# Designing an antibody against a RelE/ParE family toxin

How does an antibody hold a surface that is both greasy and charged? This site, on a type II toxin-antitoxin system RelE/ParE family toxin from the DPANN group, mixes exposed aromatic rings and prolines with acidic and basic side chains. A binder must cover the first kind without stranding the second away from water.

Target: MFQVVLGPAARRFLKKCETEIYGRMMEKIKQLCADPFPPDLKRVVGRKEKVFRVRVGDYRILYLVFYDKNELLIADIDKRSRAY

Starting antibody Fv: VH: DVQLQESGPSLVKPSQTLSLTCSVTGDSITSNPWSWIRKFPGNRLEYMGYVSISGTTYYNPSLKSRISITRDTSKNQYYLDLNSVTTEDTATYYCANTQGKYWGQGTLVTVSA VL: DIVLTQSPATLSVTPGNSVSLSCRASQSVDRILHWYQQKSHESPRLLIKYASTLESGIPSRFRGRGRGTRFRLSINSVETEDFGMYFCQQVWEYPRTFGGGTKLEIK

The two are predicted to dock like this:
């Protein structure tokens, strides 16, 4: 199991979100700690760092995996926009 | 001390459903995502699918219309159902956690008339 | 699907010598590749995770390296218990796929 580290943006989101949304985000984060490469992951392009993205309903979670430290950094959680 | 054990029939007739059970001891099945993997004659391994900690499933597209993975948290078991089998489904079937650390011993299922 | 091609198919070695096994991916899998050993009548055993991280309890004579499309498993001073099949697995993209295996056998 990876250890979760919450970045500032993710921590702020979780502090202010509704209880149901909090529960759904924490459940997905727990899944990512057990398996950081689920079928629905996407790599965020245009970044030097390997940033991964998964969806939870209308929301997305951005994260990085530090294999040698056994850490999963949750960099951001926000409401996904469908606009292009 | 996590242990996995496959159980089920060793012989299944073509067109029937292959049904296997994986019994997990030493941990709760809600603590890990769990997979089914099979090994064909000739040493080819195929990842069949998994059930997540939350109970959602993912299936190999090659099997999607035929495969079902379910679990029973009260029995600490998860299951494979593979419908409409043919002789090409003859393989050794393994249960494993998705990270690949824990594996069952494997069970050979032969599909034959 | 990402195809993993392992070479050689069979590798004969005298115990005490060192070997290197190859796994090549049809597209980049970054370093999200695992190595397994499977002996006759046994289940697969995880050796190396994420290309280079040794699984707990695996002897240090096993080493993994690689990134992108080219990966190698090295065994320094092969021991008699090392003979068997070796498989690479990518977990970068679904469906997860395995290589065709390398059989390590006594010369």
């Amino acid at each position: 199991m990876f250890q979760v580290v919450l970045g500032p943006a993710a921590r702020r989101f979780l502090k202010k979100c509704e209880t149901e949304i909090y529960g759904r985000m924490m459940e997905k984060i727990k899944q990512l700690c057990a398996d950081p490469f689920p079928p629905d992951l996407k790599r965020v392009v245009g970044r030097k760092e390997k940033v991964f993205r998964v969806r939870v309903g209308d929301y997305r979670i951005l994260y990085l995996v530090f294999y040698d430290k056994n850490e999963l950094l949750i960099a951001d959680i926000d409401k996904r926009s469908r606009a292009y | 001390d996590v242990q996995l054990q496959e159980s089920g029939p060793s012989l299944v007739k073509p067109s029937q459903t292959l049904s296997l059970t994986c019994s997990v001891t030493g941990d709760s099945i809600t603590s890990n995502p769990w997979s089914w993997i099979r090994k064909f004659p000739g040493n080819r391994l195929e990842y069949m699918g998994y059930v997540s900690i939350s109970g959602t499933t993912y299936y190999n597209p090659s099997l999607k219309s035929r495969i079902s993975i379910t679990r029973d948290t009260s029995k600490n078991q998860y299951y494979l159902d593979l419908n409409s089998v043919t002789t090409e489904d003859t393989a050794t079937y393994y249960c494993a956690n998705t990270q690949g650390k824990y594996w069952g011993q494997g069970t050979l299922v032969t599909v034959s008339a | 699907d990402i195809v993993l091609t392992q070479s050689p198919a069979t590798l004969s070695v005298t115990p005490g010598n060192s070997v290197s096994l190859s796994c090549r991916a049809s597209q980049s899998v970054d370093r999200i590749l695992h190595w397994y050993q499977q002996k006759s009548h046994e289940s697969p055993r995880l050796l190396i995770k994420y290309a280079s991280t040794l699984e707990s309890g695996i002897p240090s004579r096993f080493r993994g390296r690689g990134r992108g499309t080219r990966f190698r498993l090295s065994i320094n001073s092969v021991e008699t218990e090392d003979f068997g099949m070796y498989f690479c697995q990518q977990v970068w993209e679904y469906p997860r796929t395995f290589g065709g295996g390398t059989k390590l056998e006594i010369k």

Every structure and binding change here is a computed prediction, not an observation. H: and L: mark the antibody's heavy and light chains, each numbered sequentially; residues without a prefix belong to the target. Each design adds a mutation to the parent, the best design so far.

## Around Ala34, Asp35 and Asp68

H:Thr98, in CDR-H3, only grazes Asp35. Is H:Thr98Val predicted to improve or weaken binding?

Result: An improvement, and it is carried forward. Valine packs against Asp35. It keeps threonine's branched shape with a methyl in place of the hydroxyl, so it probably costs less to bury.

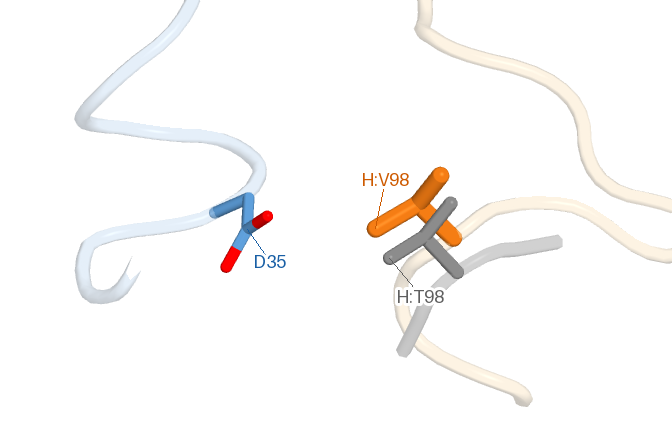
H:Thr98Val beside Asp35, with the old side chain gray, the new one orange and target residues blue. Dashes in these pictures mark polar contacts in a single prediction; the text follows the consensus of the predictions, so the two can differ.

L:Thr53, in CDR-L2, makes glancing contact with Asp68. How should L:Thr53Ile rank against the parent in modelled binding?

Result: Above it, so this becomes the parent. Isoleucine packs on Tyr67, whose ring plausibly suits a longer, nonpolar neighbour.

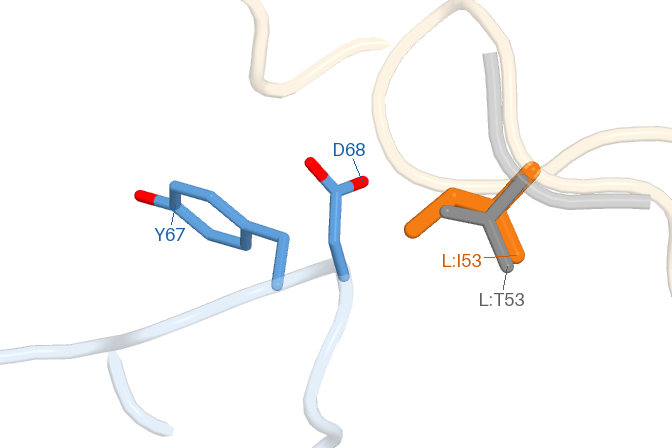
L:Thr53Ile with Tyr67 and Asp68.

H:Gln99, in CDR-H3, rests against Ala34. Were the binder to carry H:Gln99Lys, how would it fare?

Result: Far worse, by prediction. Lysine finds no stable contact, and L:Trp92 loses its packing on Phe37. A flexible, charged chain seems a poor match for a small nonpolar residue.

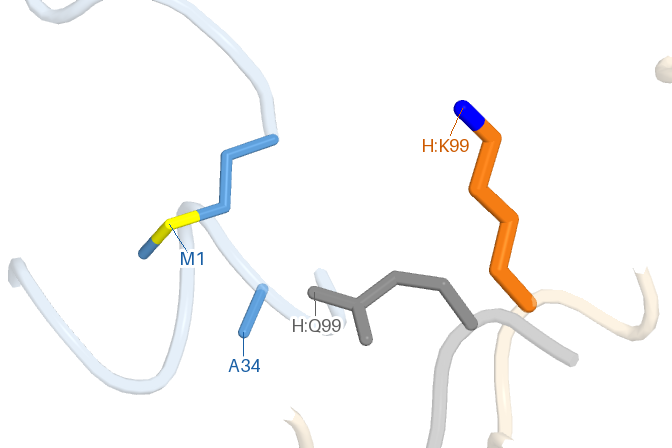
H:Gln99Lys with Met1 and Ala34.

## The loop from Asp35 to Pro39

L:Arg96, in CDR-L3, forms a salt bridge with Asp35. Is L:Arg96Tyr an improvement or a regression?

Result: A large predicted regression. Tyrosine hydrogen-bonds to the Phe37 backbone, and H:Tyr50 now packs against and hydrogen-bonds to Asp35. But the salt bridge is gone, H:Val98 loses Asp35, and L:Tyr94 loses both Asp35 and Pro38. Neutral partners apparently cannot replace the positive charge.

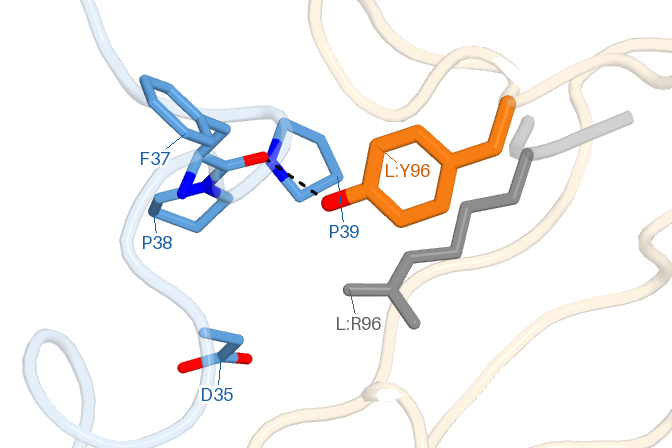
L:Arg96Tyr with Asp35, Phe37, Pro38 and Pro39.

H:Tyr58, in CDR-H2, lies against Pro39. Where should H:Tyr58Ile rank?

Result: Far below the parent in computed binding. Isoleucine still touches Pro39, but H:Tyr50 trades that proline for a hydrogen bond to Asp35, L:Tyr94 leaves Pro38, and H:Ser54 leaves Glu27. Aromatic faces stack well on proline, and a branched chain may seat the loop differently.

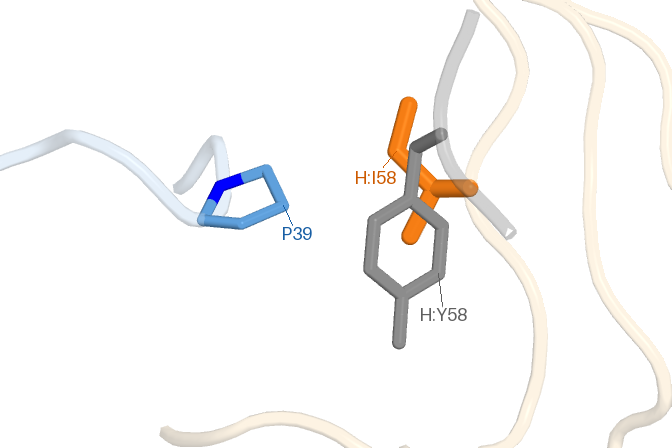
H:Tyr58Ile beside Pro39.

L:Val91, in CDR-L3, just brushes Phe37. How would a binder with L:Val91Tyr fare?

Result: It is predicted to bind far worse. The model cannot place the complex with confidence, so no contacts explain the loss. The ring may simply be too bulky here.

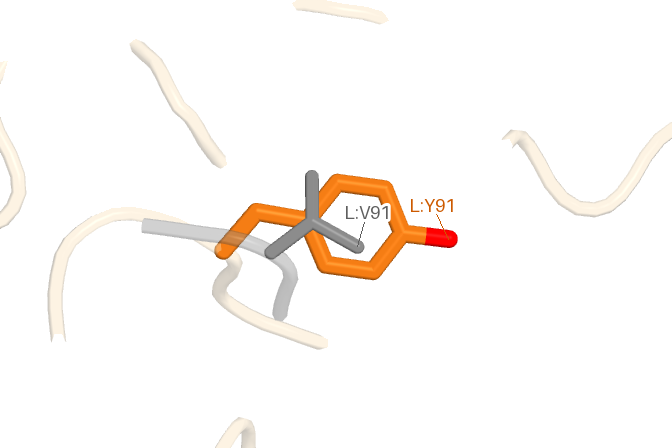
L:Val91Tyr, with no target residue near enough to draw.

The parent still has H:Tyr58 on Pro39. Does H:Tyr58Asn advance binding or set it back?

Result: A large modelled setback, with no reliable bound arrangement to inspect. With both a nonpolar and a polar replacement faring badly, the broad tyrosine ring is probably what matters.

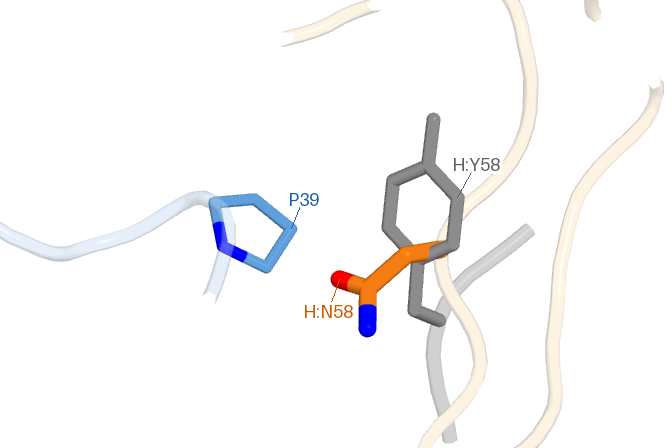
H:Tyr58Asn beside Pro39.

## The aromatic patch and Ala34

L:Tyr50, in CDR-L2, packs on Phe2 and Tyr67. How should L:Tyr50Ala be ranked?

Result: Far below the parent, the model predicts. Alanine keeps Tyr67 but loses Phe2. L:Arg31 loses Tyr67 and its salt bridge with Asp68, and H:Ser54 leaves Glu27. New contacts from L:Lys49 to Tyr67, L:Ile53 to Asp68 and L:Arg96 to the Phe37 backbone do not compensate. The ring likely fills the space between the target's aromatics and steadies its neighbours.

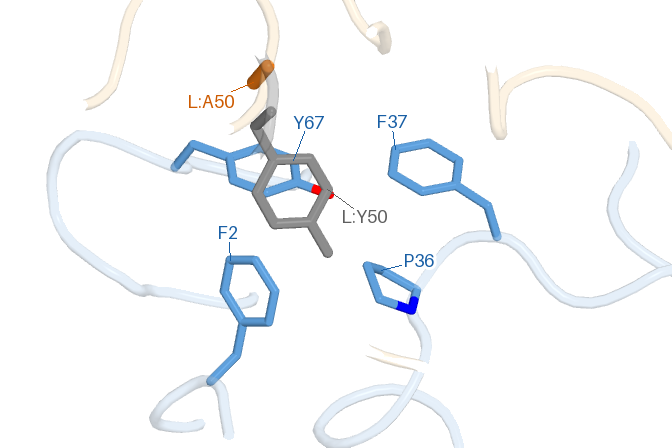
L:Tyr50Ala with Phe2, Pro36, Phe37 and Tyr67.

H:Gln99 still packs on Ala34. How would the binder do with H:Gln99Gly?

Result: Worse in the prediction, though the loss is smaller than with lysine. Glycine makes no lasting contact. Both replacements give up Ala34, suggesting that glutamine's fit there is useful.

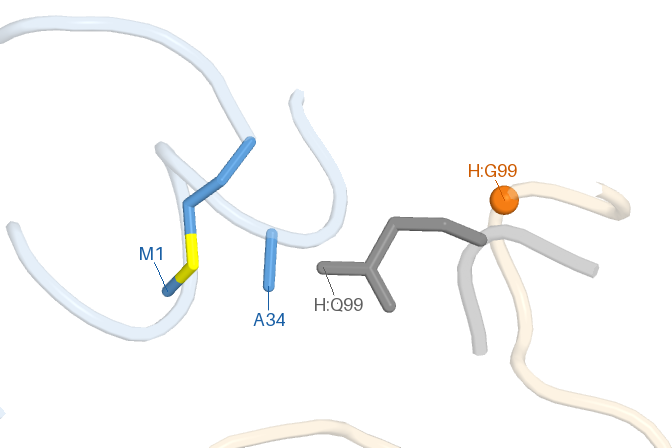
H:Gln99Gly with Met1 and Ala34.

L:Ile32, in CDR-L1, packs on Phe37 and Tyr67. Is L:Ile32Val a gain or a loss?

Result: A large predicted gain, and the design becomes the parent. Valine keeps both aromatic contacts, while L:Asp30 now packs on Lys50 and hydrogen-bonds to Tyr67. Removing one carbon may let the loop settle closer.

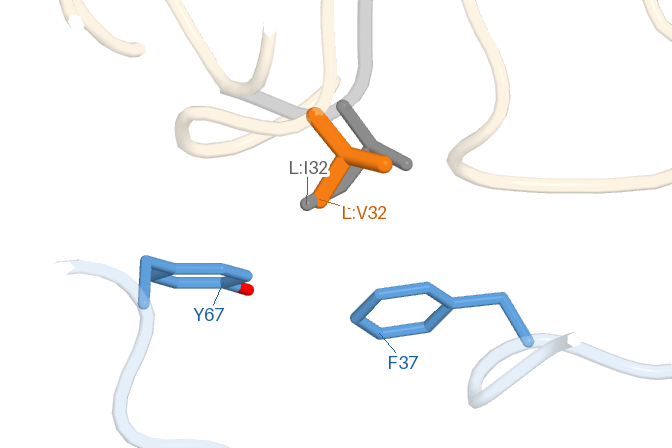
L:Ile32Val with Phe37 and Tyr67.

## The Glu27 to Gln31 helix and the neighbouring prolines

H:Ser31, in CDR-H1, lightly touches Met1 and Lys30. Where should H:Ser31Asn rank?

Result: Level in predicted binding, so the parent stays. Asparagine hydrogen-bonds to Lys30, but such a bond may do little more than replace one with water.

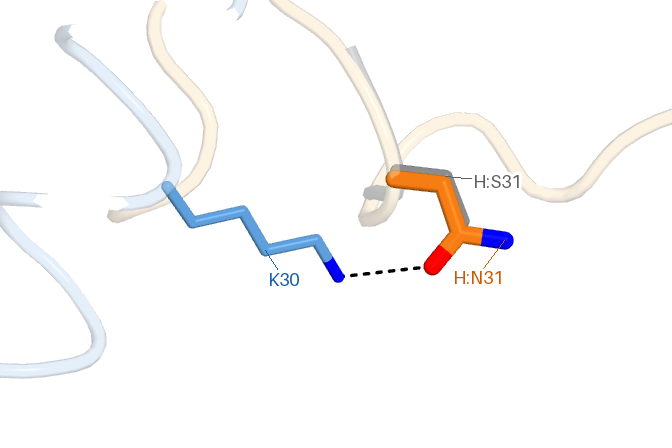
H:Ser31Asn beside Lys30.

H:Ile53, in CDR-H2, packs on Lys30 and Gln31. How would a binder carrying H:Ile53Met fare?

Result: Likely on par, by the model, and it is not kept. Methionine holds both contacts and also reaches Met1. The cost of ordering a more flexible chain may offset the extra packing.

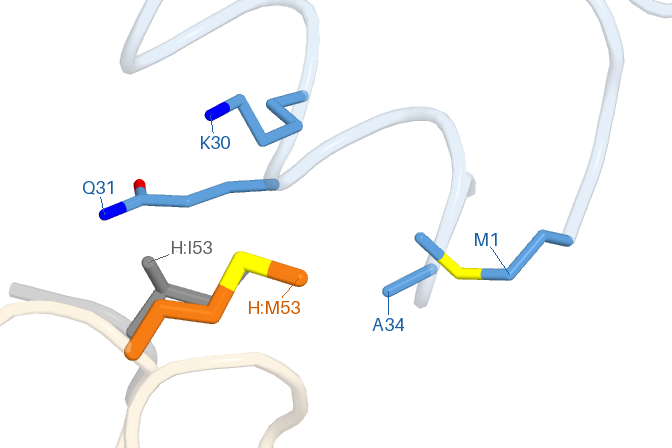
H:Ile53Met with Met1, Lys30, Gln31 and Ala34.

H:Tyr50, in CDR-H2, also lies against Pro39. Is H:Tyr50Leu an improvement or a regression?

Result: Neither; it is predicted to match the parent, which stays. Leucine has no steady hold on the target, so this ring seems more dispensable than H:Tyr58. The L:Asp30 hydrogen bond to Tyr67 also disappears, which suggests that it alone does not explain the gain from L:Val32.

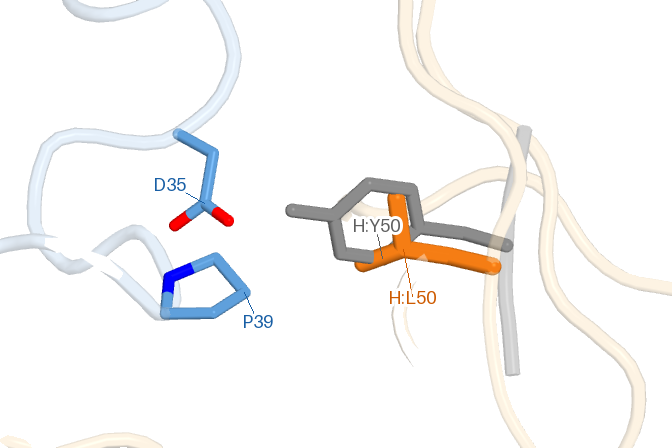
H:Tyr50Leu with Asp35 and Pro39.

H:Ser54, in CDR-H2, hydrogen-bonds to Gln31. How should H:Ser54Gly be ranked?

Result: Level in the computation, and it is not adopted. Glycine only skims Glu27, and H:Gln99 loses its hydrogen bond to the Ala34 backbone. The H:Ile53 backbone now bonds to Gln31, perhaps making up the difference.

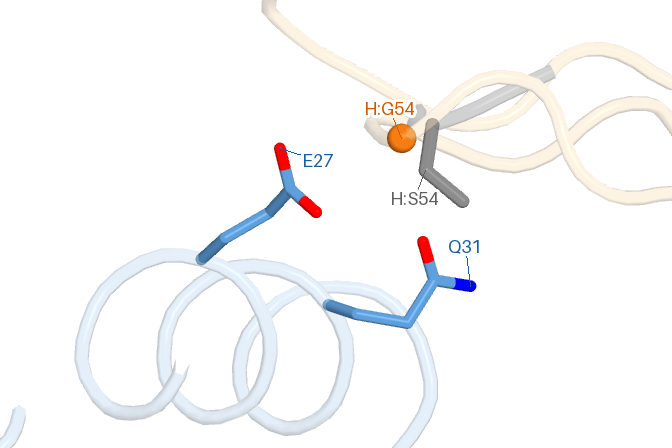
H:Ser54Gly with Glu27 and Gln31.

L:Tyr94, in CDR-L3, hydrogen-bonds to Asp35 and packs on Pro38 and Pro39. How would the binder fare with L:Tyr94Arg?

Result: Far worse in modelled binding. Arginine keeps Pro39 and hydrogen-bonds to the Pro38 backbone, but loses the Pro38 packing and the bond to Asp35. H:Tyr50 picks up a hydrogen bond to Asp35, while H:Ile53 loses Lys30. Tyrosine probably suits this spot by offering a ring to the prolines and a hydroxyl to the acid.

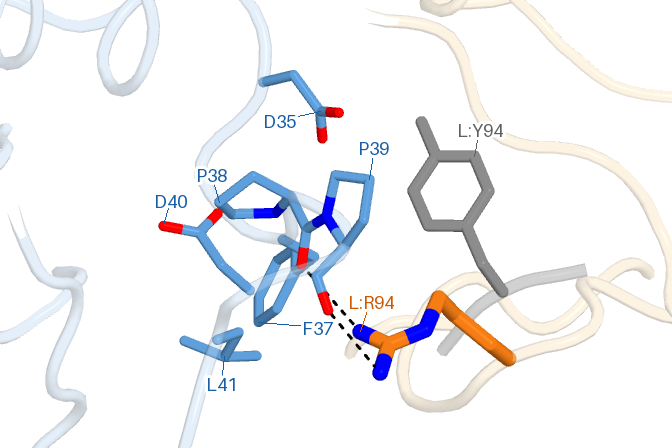
L:Tyr94Arg with Asp35 and Phe37 through Leu41.

The parent retains H:Ser54 and its bond to Gln31. Does H:Ser54Arg improve or weaken binding?

Result: Neither, by prediction, so the parent stands. Arginine instead packs on Glu27 and forms a salt bridge with it. Since serine, glycine and arginine perform alike, this position probably adds little, with water competing for its polar contacts.

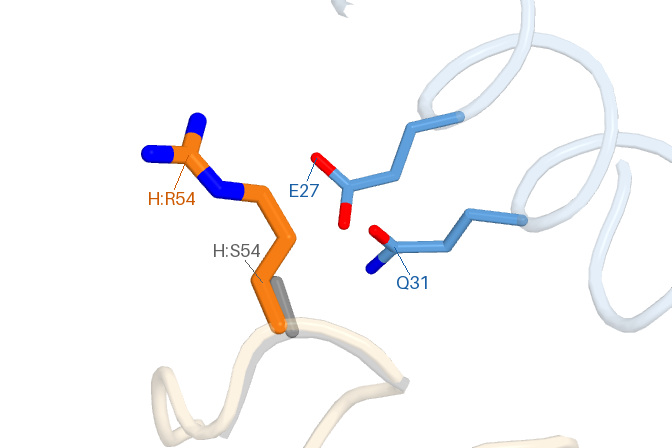
H:Ser54Arg with Glu27 and Gln31.

## What the target wants

The best design carries H:Thr98Val + L:Thr53Ile + L:Ile32Val. It is predicted to bind far better than the starting antibody, and its interface is modelled with confidence.

Final design: VH: DVQLQESGPSLVKPSQTLSLTCSVTGDSITSNPWSWIRKFPGNRLEYMGYVSISGTTYYNPSLKSRISITRDTSKNQYYLDLNSVTTEDTATYYCANVQGKYWGQGTLVTVSA VL: DIVLTQSPATLSVTPGNSVSLSCRASQSVDRVLHWYQQKSHESPRLLIKYASILESGIPSRFRGRGRGTRFRLSINSVETEDFGMYFCQQVWEYPRTFGGGTKLEIK

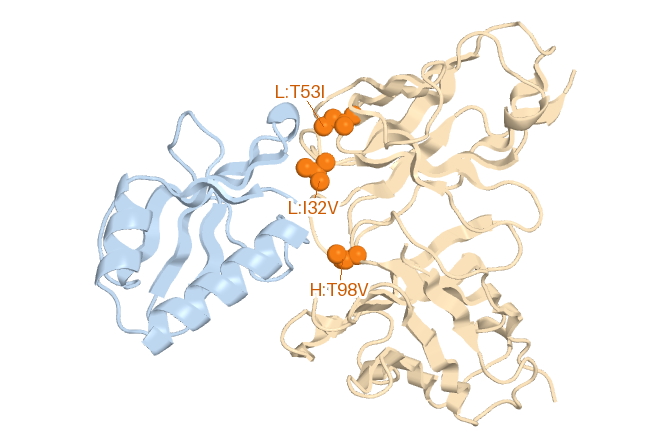
The whole final complex, with the target pale blue, the binder pale orange and the side chains that differ from the start as orange spheres.

The predictions favor a binder anchored on the Asp35 to Pro39 loop and the aromatic patch of Phe2, Phe37 and Tyr67. They favor tyrosine rings at H:58 and L:94 for the prolines, and at L:50 for Phe2 and Tyr67. Asp35 is best met by the positive charge of L:Arg96, and Ala34 by the neutral H:Gln99. Around these, modest nonpolar side chains do well: valine at H:98 and L:32, and isoleucine at L:53.

L:Trp92, on Phe37, Arg43 and Phe52, and the salt bridges from L:Asp30 to Lys50 and L:Arg31 to Asp68 complete the modelled core, though no mutation tests them directly.

The predictions argue against replacing the anchoring tyrosines, removing the charge opposite Asp35, putting lysine or glycine at H:99, or placing a bulky ring at L:91. H:31, H:50, H:53 and H:54 tolerate the changes tried, but new contacts along the Glu27 to Gln31 helix bring no clear predicted gain.